Student: The target is a DUF1330 domain-containing protein from Pseudomonadota.

Target sequence: MAAWLVVTAHLKDREAFMSCGYAQAAADALISYGGTYVVRAPGGTVLEGEGKDGGSIVVSEWPDRAAALAFWNSPEYSSAKVLREGLADITVTLVGT

Starting minibinder: MSDAEIIAELREYVKNNAGKIKQSLKQEVDWQLVENGEPDASDAKHRAMIADLMRRVLEIIFERHGVKMDKFDEVAKESIEIVLAQ

Predicted complex (target, then binder):
């Protein structure tokens, strides 16, 4: 039994996104809540359906849905999200149990 | 739970899971080094970055549970030594 947070991100300002501190703050929070990154890959190609090429895919794995939601709703992750505000178009989907 | 009980549980968790903890921290450090253009960083730099990351994670855990920081340096040093010995 596991859960995954599946993220598609299209960066609006790569330099600002990479330098704003979000990546480290998010990783610190994610690890402290028991998550592990299993995919971090740029340059997606859409093979079917509506979507935009060039998105980054980030997938984190969690022991269960409750752990993923604890991270997602945490004060630590909420603070990290502010750092990237306006720098990317983001879709996040939680799957698993 | 009291601060002492939380710290005791954390110490036990680190002892029982040190190898898994090291692998998770190493995975993140390896990724950060590649992202920063330093894929050939020394073992010493890897170990220092693992220690720094574990310290930041432990700070978050203490803050989240409202644990007073007076024992933090002791707990962090002990935990880091256990993990890096893996």
């Amino acid at each position: 039994m596991a859960a995954w947070l599946v993220v598609t991100a299209h960066l609006k300002d790569r330099e600002a996104f990479m330098s704003c501190g979000y990546a480290q703050a998010a990783a610190d929070a994610l690890i402290s809540y028991g998550g592990t990154y299993v995919v971090r890959a740029p340059g997606g190609t859409v093979l079917e359906g509506e979507g935009k090429d060039g998105g980054s895919i980030v997938v984190s794995e969690w022991p269960d849905r409750a752990a993923a939601l604890a991270f997602w709703n945490s004060p630590e992750y909420s603070s990290a999200k502010v750092l990237r505000e306006g720098l990317a178009d983001i879709t996040v989907t939680l799957v698993g149990t | 739970m009291s601060d002492a009980e939380i710290i005791a549980e954390l110490r036990e968790y680190v002892k029982n899971n040190a190898g898994k903890i090291k692998q998770s921290l190493k995975q993140e450090v390896d990724w950060q080094l590649v992202e920063n253009g330093e894929p050939d960083a020394s073992d010493a730099k890897h170990r220092a970055m693992i220690a720094d990351l574990m310290r930041r994670v432990l700070e978050i855990i203490f803050e989240r549970h409202g644990v007073k920081m007076d024992k933090f340096d002791e707990v962090a040093k002990e935990s880091i030594e256990i993990v890096l010995a893996q």

Tutor: Nothing here comes from an assay; all structures and effects on binding are computed predictions.

Student: I claim that the binder mutant Q32V is predicted to bind better than the starting design. Do you agree?

Tutor: I disagree; it is predicted to bind far worse. Q32, in the binder's first helix, only grazes target Q24, yet with valine the binder has no reliable placement. So faint a contact doesn't explain the loss, though valine's poor fit in helices may contribute.

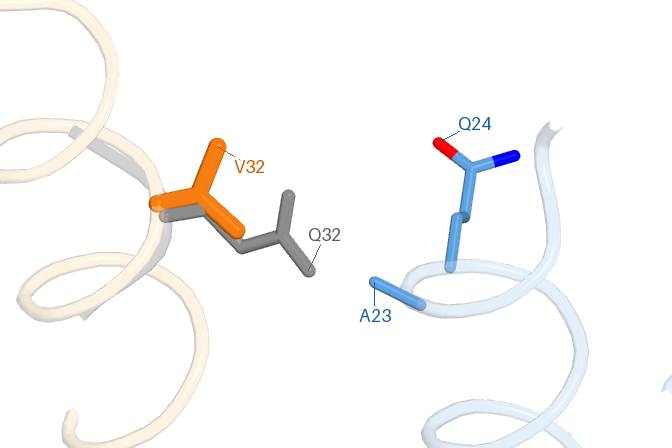
Q32V overlaid on the earlier pose, with the old side chain gray, the new one orange, and target A23 and Q24 blue. Throughout, dashed lines are the polar contacts of just the one model drawn; a bond that most other predictions lack is treated as absent in the text.

Student: After W31Y, is the binder expected to hold the target more or less avidly?

Tutor: Less avidly, by the prediction. Both rings rest against target R40 from the first helix. Tryptophan's larger face probably covers the arginine and its surroundings better than tyrosine's does.

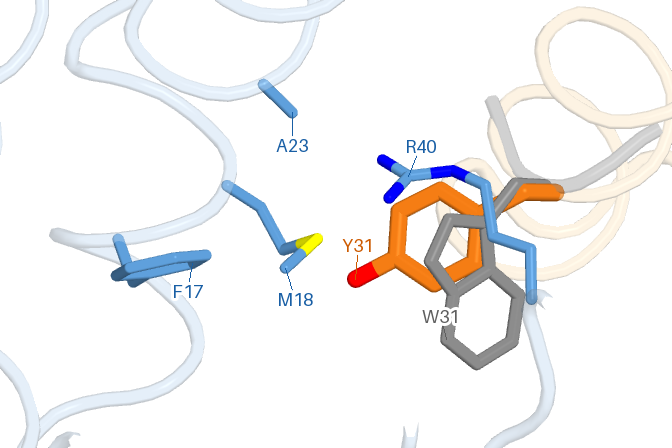
W31Y with target F17, M18, A23 and R40, the old binder overlaid on the new pose.

Student: How does I61S rate: helpful, harmful or neutral?

Tutor: Harmful to predicted binding. I61, in the binder's second helix, just brushes target S32, while serine hydrogen-bonds to it. Binder K20, S24 and L53 also gain packing on target T36, Y37 and D28, respectively. Added contacts need not mean improvement, perhaps because isoleucine supports the binder's own hydrophobic core.

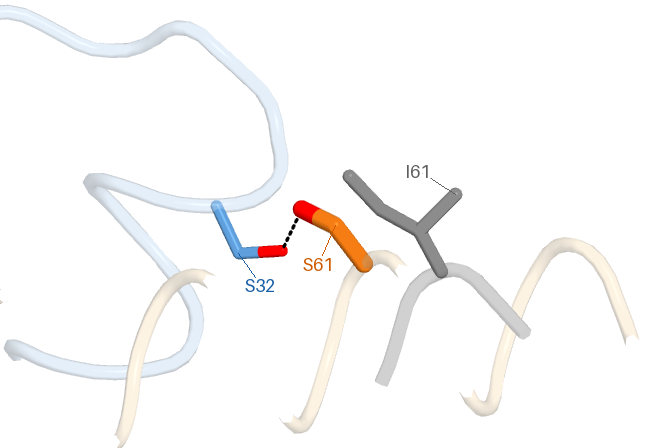
I61S beside target S32.

Student: Is the target predicted to be bound less tightly after E35M?

Tutor: No, more tightly in the model, and this mutant becomes the running best. E35, in the first helix, skims target M18, and methionine makes no lasting target contact here, so contacts don't explain the gain. Removing a charge near a greasy side chain may help.

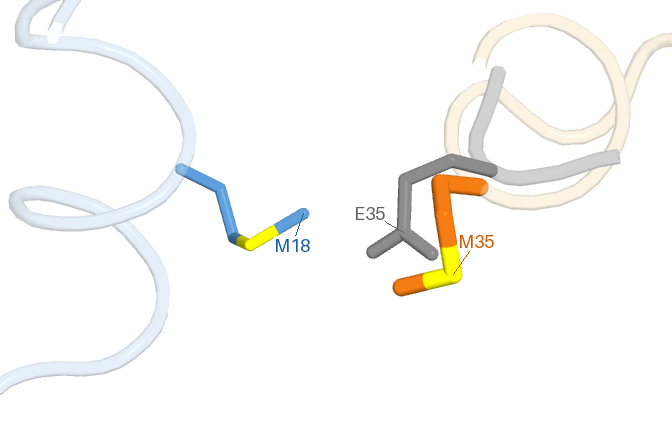
E35M beside target M18.

Student: Would E28A count as an affinity-maturing change in the predictions?

Tutor: No, it sharply erodes predicted affinity. From the first helix, E28 lies against target A27 and I31 and forms a salt bridge with target R40. Alanine leaves no dependable binding arrangement, which suggests that glutamate's reach and charge anchor the binder.

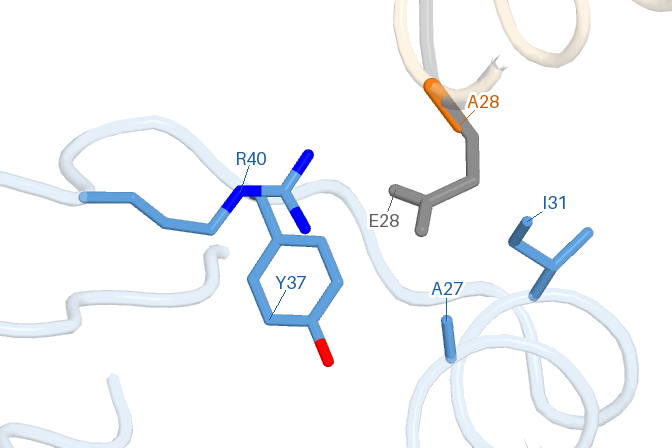
E28A overlaid on the earlier pose, with target A27, I31, Y37 and R40.

Student: Could E28W/I61N/R64W boost predicted binding?

Tutor: No, it is expected to reduce binding greatly, and no clear docking emerges. Tryptophan cannot replace E28's salt bridge to target R40, and asparagine puts a polar group where I61 grazed target S32. Also gone is R64, in the second helix, which hydrogen-bonds to the target's S32 backbone and leans on Y33. The blame can't be apportioned.

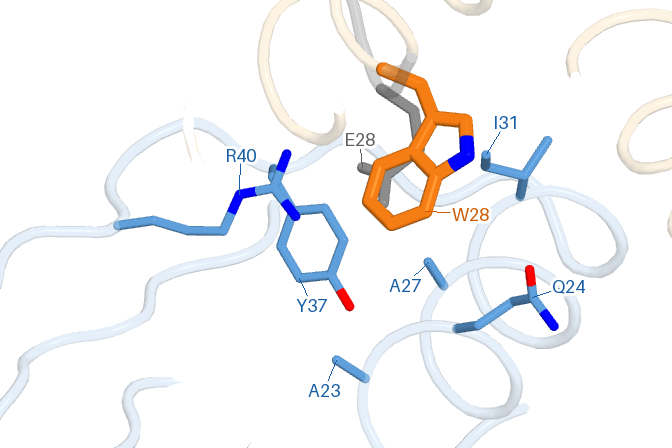
E28W overlaid on the earlier pose, with target A23, Q24, A27, I31, Y37 and R40.

Student: Suppose I say Q27E/E28N/R64V is a better predicted binder than the running best. Agree or disagree?

Tutor: Disagree; it is modelled as far worse, with its position unresolved. Binder Q27, in the first helix, had hydrogen-bonded to the backbone of target Y37. The acid moves there from position 28, leaving a short, neutral asparagine to face target R40, while valine lacks R64's hydrogen-bonding group. Any of these could matter.

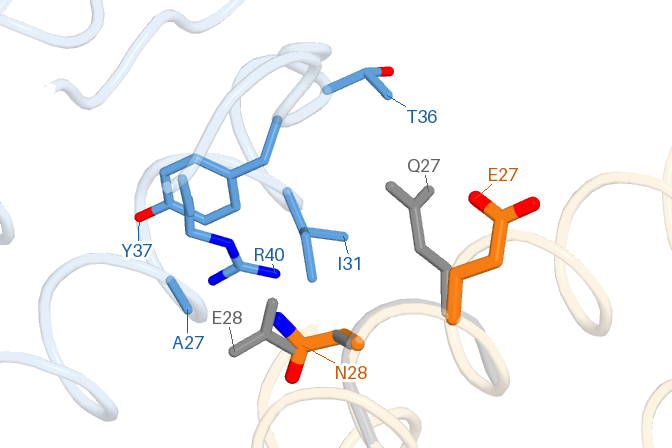
Q27E/E28N overlaid on the earlier pose, with target A27, I31, T36, Y37 and R40.

Student: With L25F/V57L/R64T, is modelled binding stronger or weaker?

Tutor: Much weaker, it seems from the model, and the binder sits differently. Its first-helix position 25 grazes target N73 instead of I31, and second-helix position 57 leaves target I31 and S32 for A66, L69 and A70. T64 touches target S32 and Y33 without arginine's hydrogen bond. The bulkier residues may not fit the original arrangement.

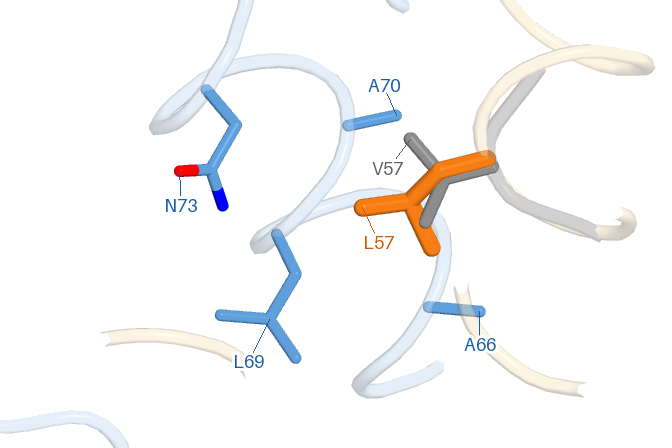
V57L with target A66, L69, A70 and N73, the old binder overlaid on the new pose.

Student: Does E28R/R56M/R64A help, hurt or do neither?

Tutor: It hurts predicted binding badly, leaving no trustworthy placement. Arginine at binder position 28 would face the like charge of target R40. R56, in the second helix, had packed against target Q24 and salt-bridged D28, a charge pairing methionine cannot make. Alanine also gives up R64's hold on target S32 and Y33.

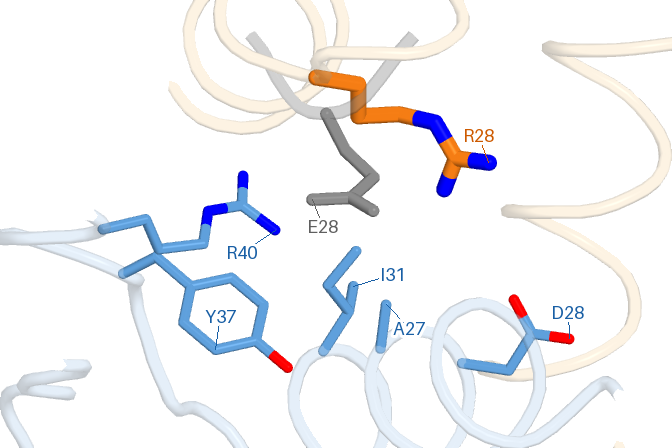
E28R overlaid on the earlier pose, with target A27, D28, I31, Y37 and R40.

Student: Should we expect a looser grip after E28I/I61V/R64K?

Tutor: Yes, a far looser one is predicted, with no settled pose. Valine near target S32 and lysine near target Y33 are conservative replacements, whereas isoleucine removes the charge that pairs with target R40. Given E28A, that loss is the likeliest cause, although this mutant doesn't isolate it.

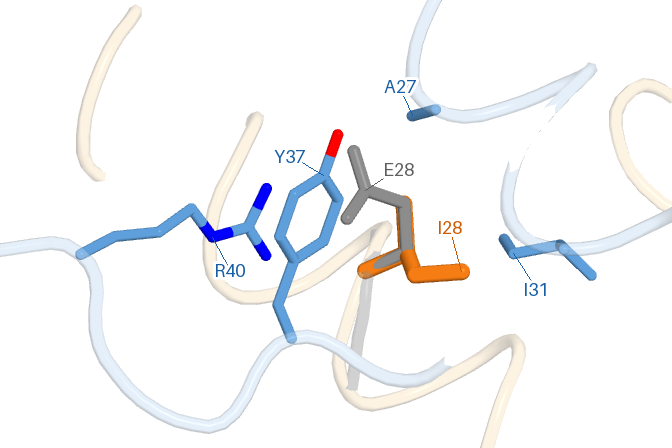
E28I overlaid on the earlier pose, with target A27, I31, Y37 and R40.

Student: Would R64M alone be expected to mature affinity?

Tutor: No, computed affinity stays about flat, so the running best keeps R64. The binder shifts, and methionine lies against target S32 and Y33 without the hydrogen bond to the S32 backbone. Packing by a long side chain apparently suffices here.

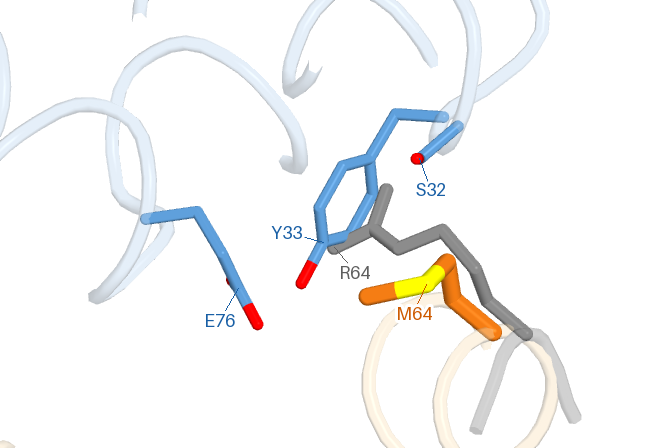
R64M with target S32, Y33 and E76, the old binder overlaid on the new pose.

Student: Might V57I/I60L strengthen modelled binding?

Tutor: No, it is predicted to stay roughly level, and neither change is kept. In the second helix, I57 adds target D28 to valine's contacts with I31 and S32, while L60 retains target D28 and S32 but loses E76. Binder R64 gains a salt bridge to target E76, and binder E63 no longer sits near that like charge. The gains and losses may cancel.

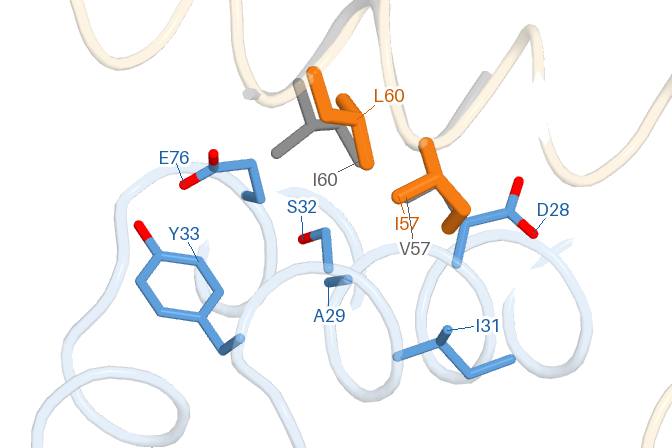
V57I/I60L with target D28, A29, I31, S32, Y33 and E76.

Student: My claim is that W31E/L53W beats the running best in predicted binding. Do you agree?

Tutor: I disagree; the prediction is far worse and offers no firm placement. Glutamate might seem to suit target R40, but it removes the ring that covered it. In the second helix, tryptophan may crowd the spot where L53 met target I31. Either change could be responsible.

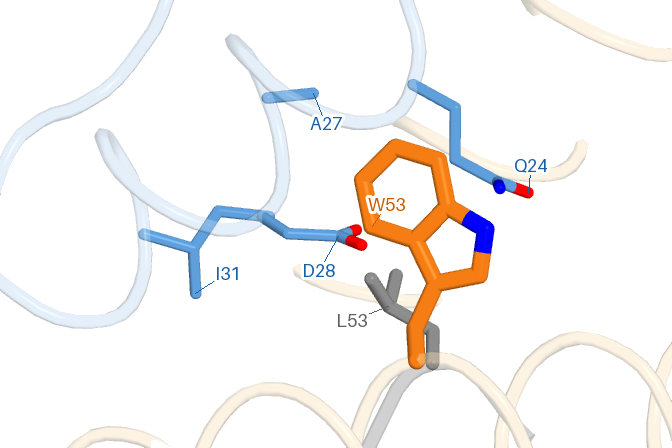
L53W overlaid on the earlier pose, with target Q24, A27, D28 and I31.

Student: After E28G/L53F/R56K, should the binder bind more or less avidly in the model?

Tutor: Far less avidly, as modelled, and its position becomes uncertain. Glycine removes the salt bridge to target R40 and may loosen the first helix. Phenylalanine adds bulk by target I31, and lysine keeps the charge facing target D28 but alters its geometry. Their effects can't be separated.

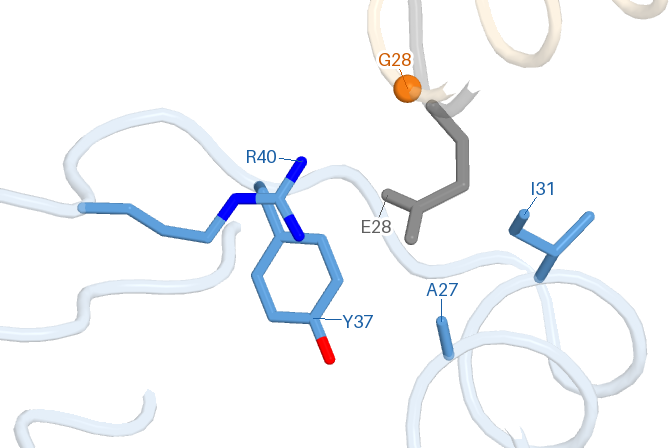
E28G overlaid on the earlier pose, with target A27, I31, Y37 and R40.

Student: How would you rate A4E/W31F/I60V?

Tutor: It hurts predicted binding. Position 4, in the first helix, has no stable target contact either way. F31 meets target P42 as well as R40, while V60 keeps target S32 and E76 but loses D28. As the binder shifts, its Q23 and S24 replace Q27 in bonding to the target's Y37 backbone, and S24 replaces E28 and L53 against target I31. The smaller side chains at 31 and 60 may fill the interface less well.

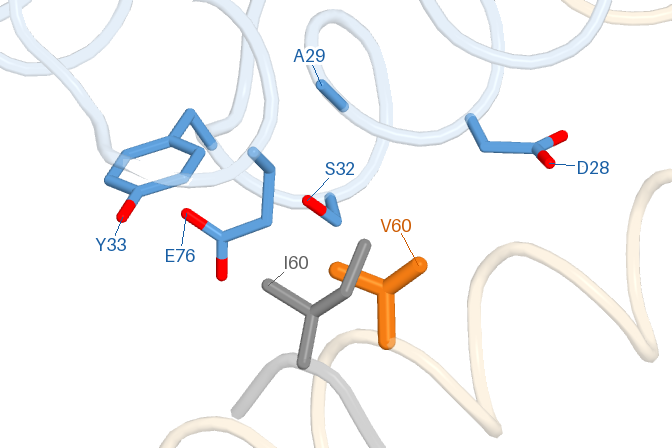
I60V with target D28, A29, S32, Y33 and E76.

Student: Will the modelled target be held less tightly after W31F/N36Y?

Tutor: Yes, far less tightly by the prediction. F31 still rests on target R40, and Y36, in the first helix, reaches target M18 where asparagine had no lasting contact. Binder E63 also ends up away from target E76. These contacts don't explain the drop, though every mutant lacking W31 has fared worse.

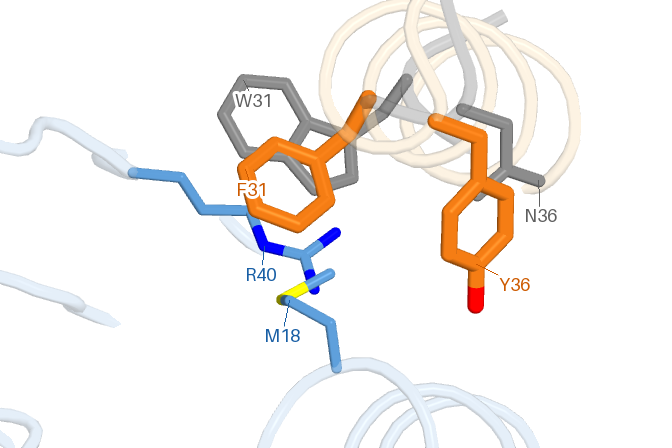
W31F/N36Y with target M18 and R40.

Student: Would I21L/L53G qualify as maturing predicted affinity?

Tutor: Yes, computed affinity improves, and both changes join E35M in the running best. L21, in the first helix, grazes target I31, where isoleucine had no steady contact. G53 gives up leucine's packing on target I31 and only brushes D28. The binder shifts: its Q23 and S24 hydrogen-bond to the target's Y37 backbone, S24 replaces E28 against target I31, and E63 leaves target E76. Less bulk may let the helices settle better, but neither change is isolated, and similar contacts appeared with A4E/W31F/I60V.

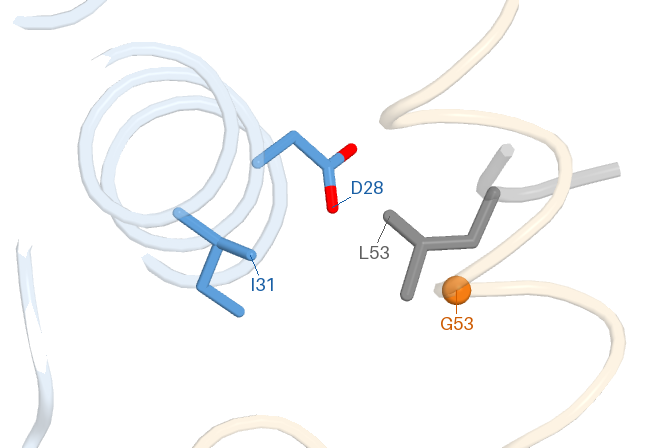
L53G with target D28 and I31.

Student: Could Q27A/A44E/K71S boost expected binding?

Tutor: Yes, a boost is predicted, and all three changes enter the running best. By now binder Q27 packs against target Y37 and R40 and hydrogen-bonds to their backbones; alanine keeps only the Y37 packing. Position 44 in the second helix and position 71 in a loop have no persistent target contact before or after. The contacts don't account for the gain, and no single change can be credited.

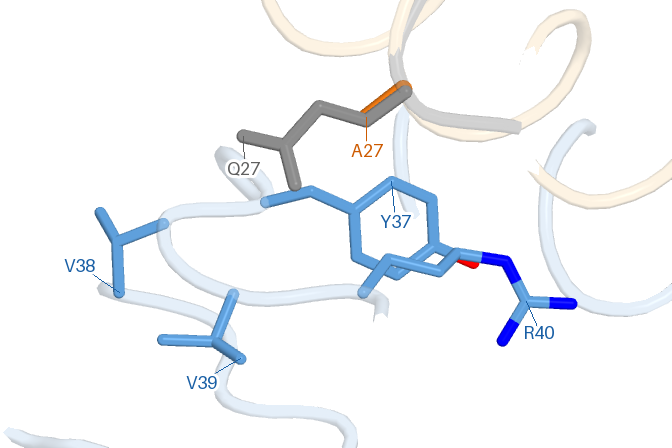
Q27A with target Y37, V38, V39 and R40.

Student: I claim R64K is a better predicted binder than the running best. Agree or disagree?

Tutor: Disagree; it is predicted to be about equal, so arginine stays. Binder R64 now packs against and hydrogen-bonds to target S32 and Y33, and salt-bridges target E76. Lysine retains only the Y33 packing, suggesting that those polar links add little net benefit.

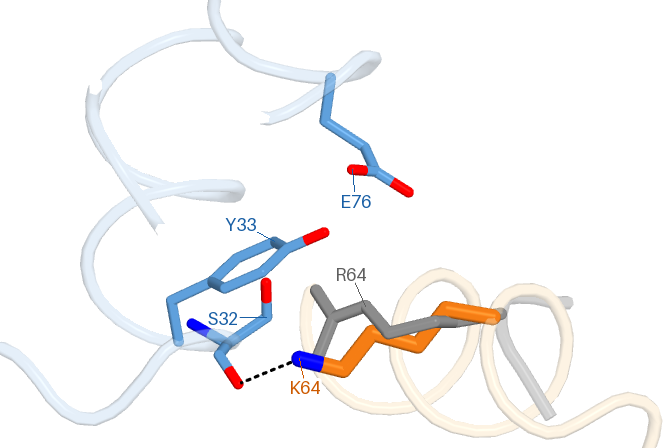
R64K with target S32, Y33 and E76.

Student: Which design comes out best overall?

Tutor: The one carrying I21L/Q27A/E35M/A44E/L53G/K71S. It is predicted to bind far better than the start, with a confidently modelled interface.

Its sequence: MSDAEIIAELREYVKNNAGKLKQSLKAEVDWQLVMNGEPDASDEKHRAMIADGMRRVLEIIFERHGVKMDSFDEVAKESIEIVLAQ

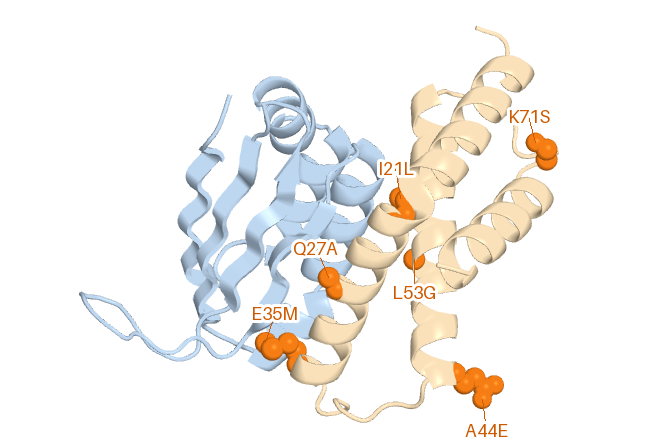
The whole final complex, with the target pale blue, the binder pale orange, and side chains that differ from the start as orange spheres.

Student: What does this target want from a binder?

Tutor: On the binder's first helix, the predictions favor glutamate at 28 to pair with target R40, and tryptophan at 31. In the best design that ring lies against target M18, A23, R40, A41 and P42 and hydrogen-bonds to S56. Methionine is preferred to glutamate at 35, where it ends up against target R14, M18 and P42. The binder's polar Q23 and S24 bond to the target's Y37 backbone, and alanine suffices at 27.

On the second helix, the favored design pairs R56 with target D28 and sets hydrophobic residues at 57, 60 and 61 against the target helix around S32, although 56, 57 and 60 are never changed alone. Glycine at 53 does well alongside L21. Position 64 accepts arginine, lysine or methionine, all long enough to lie against target Y33.

The predictions argue against removing the binder's acid at 28, shrinking its ring at 31, or placing valine at 32 or serine at 61. Bulky aromatics at 53 also look risky, though they appear only alongside other changes.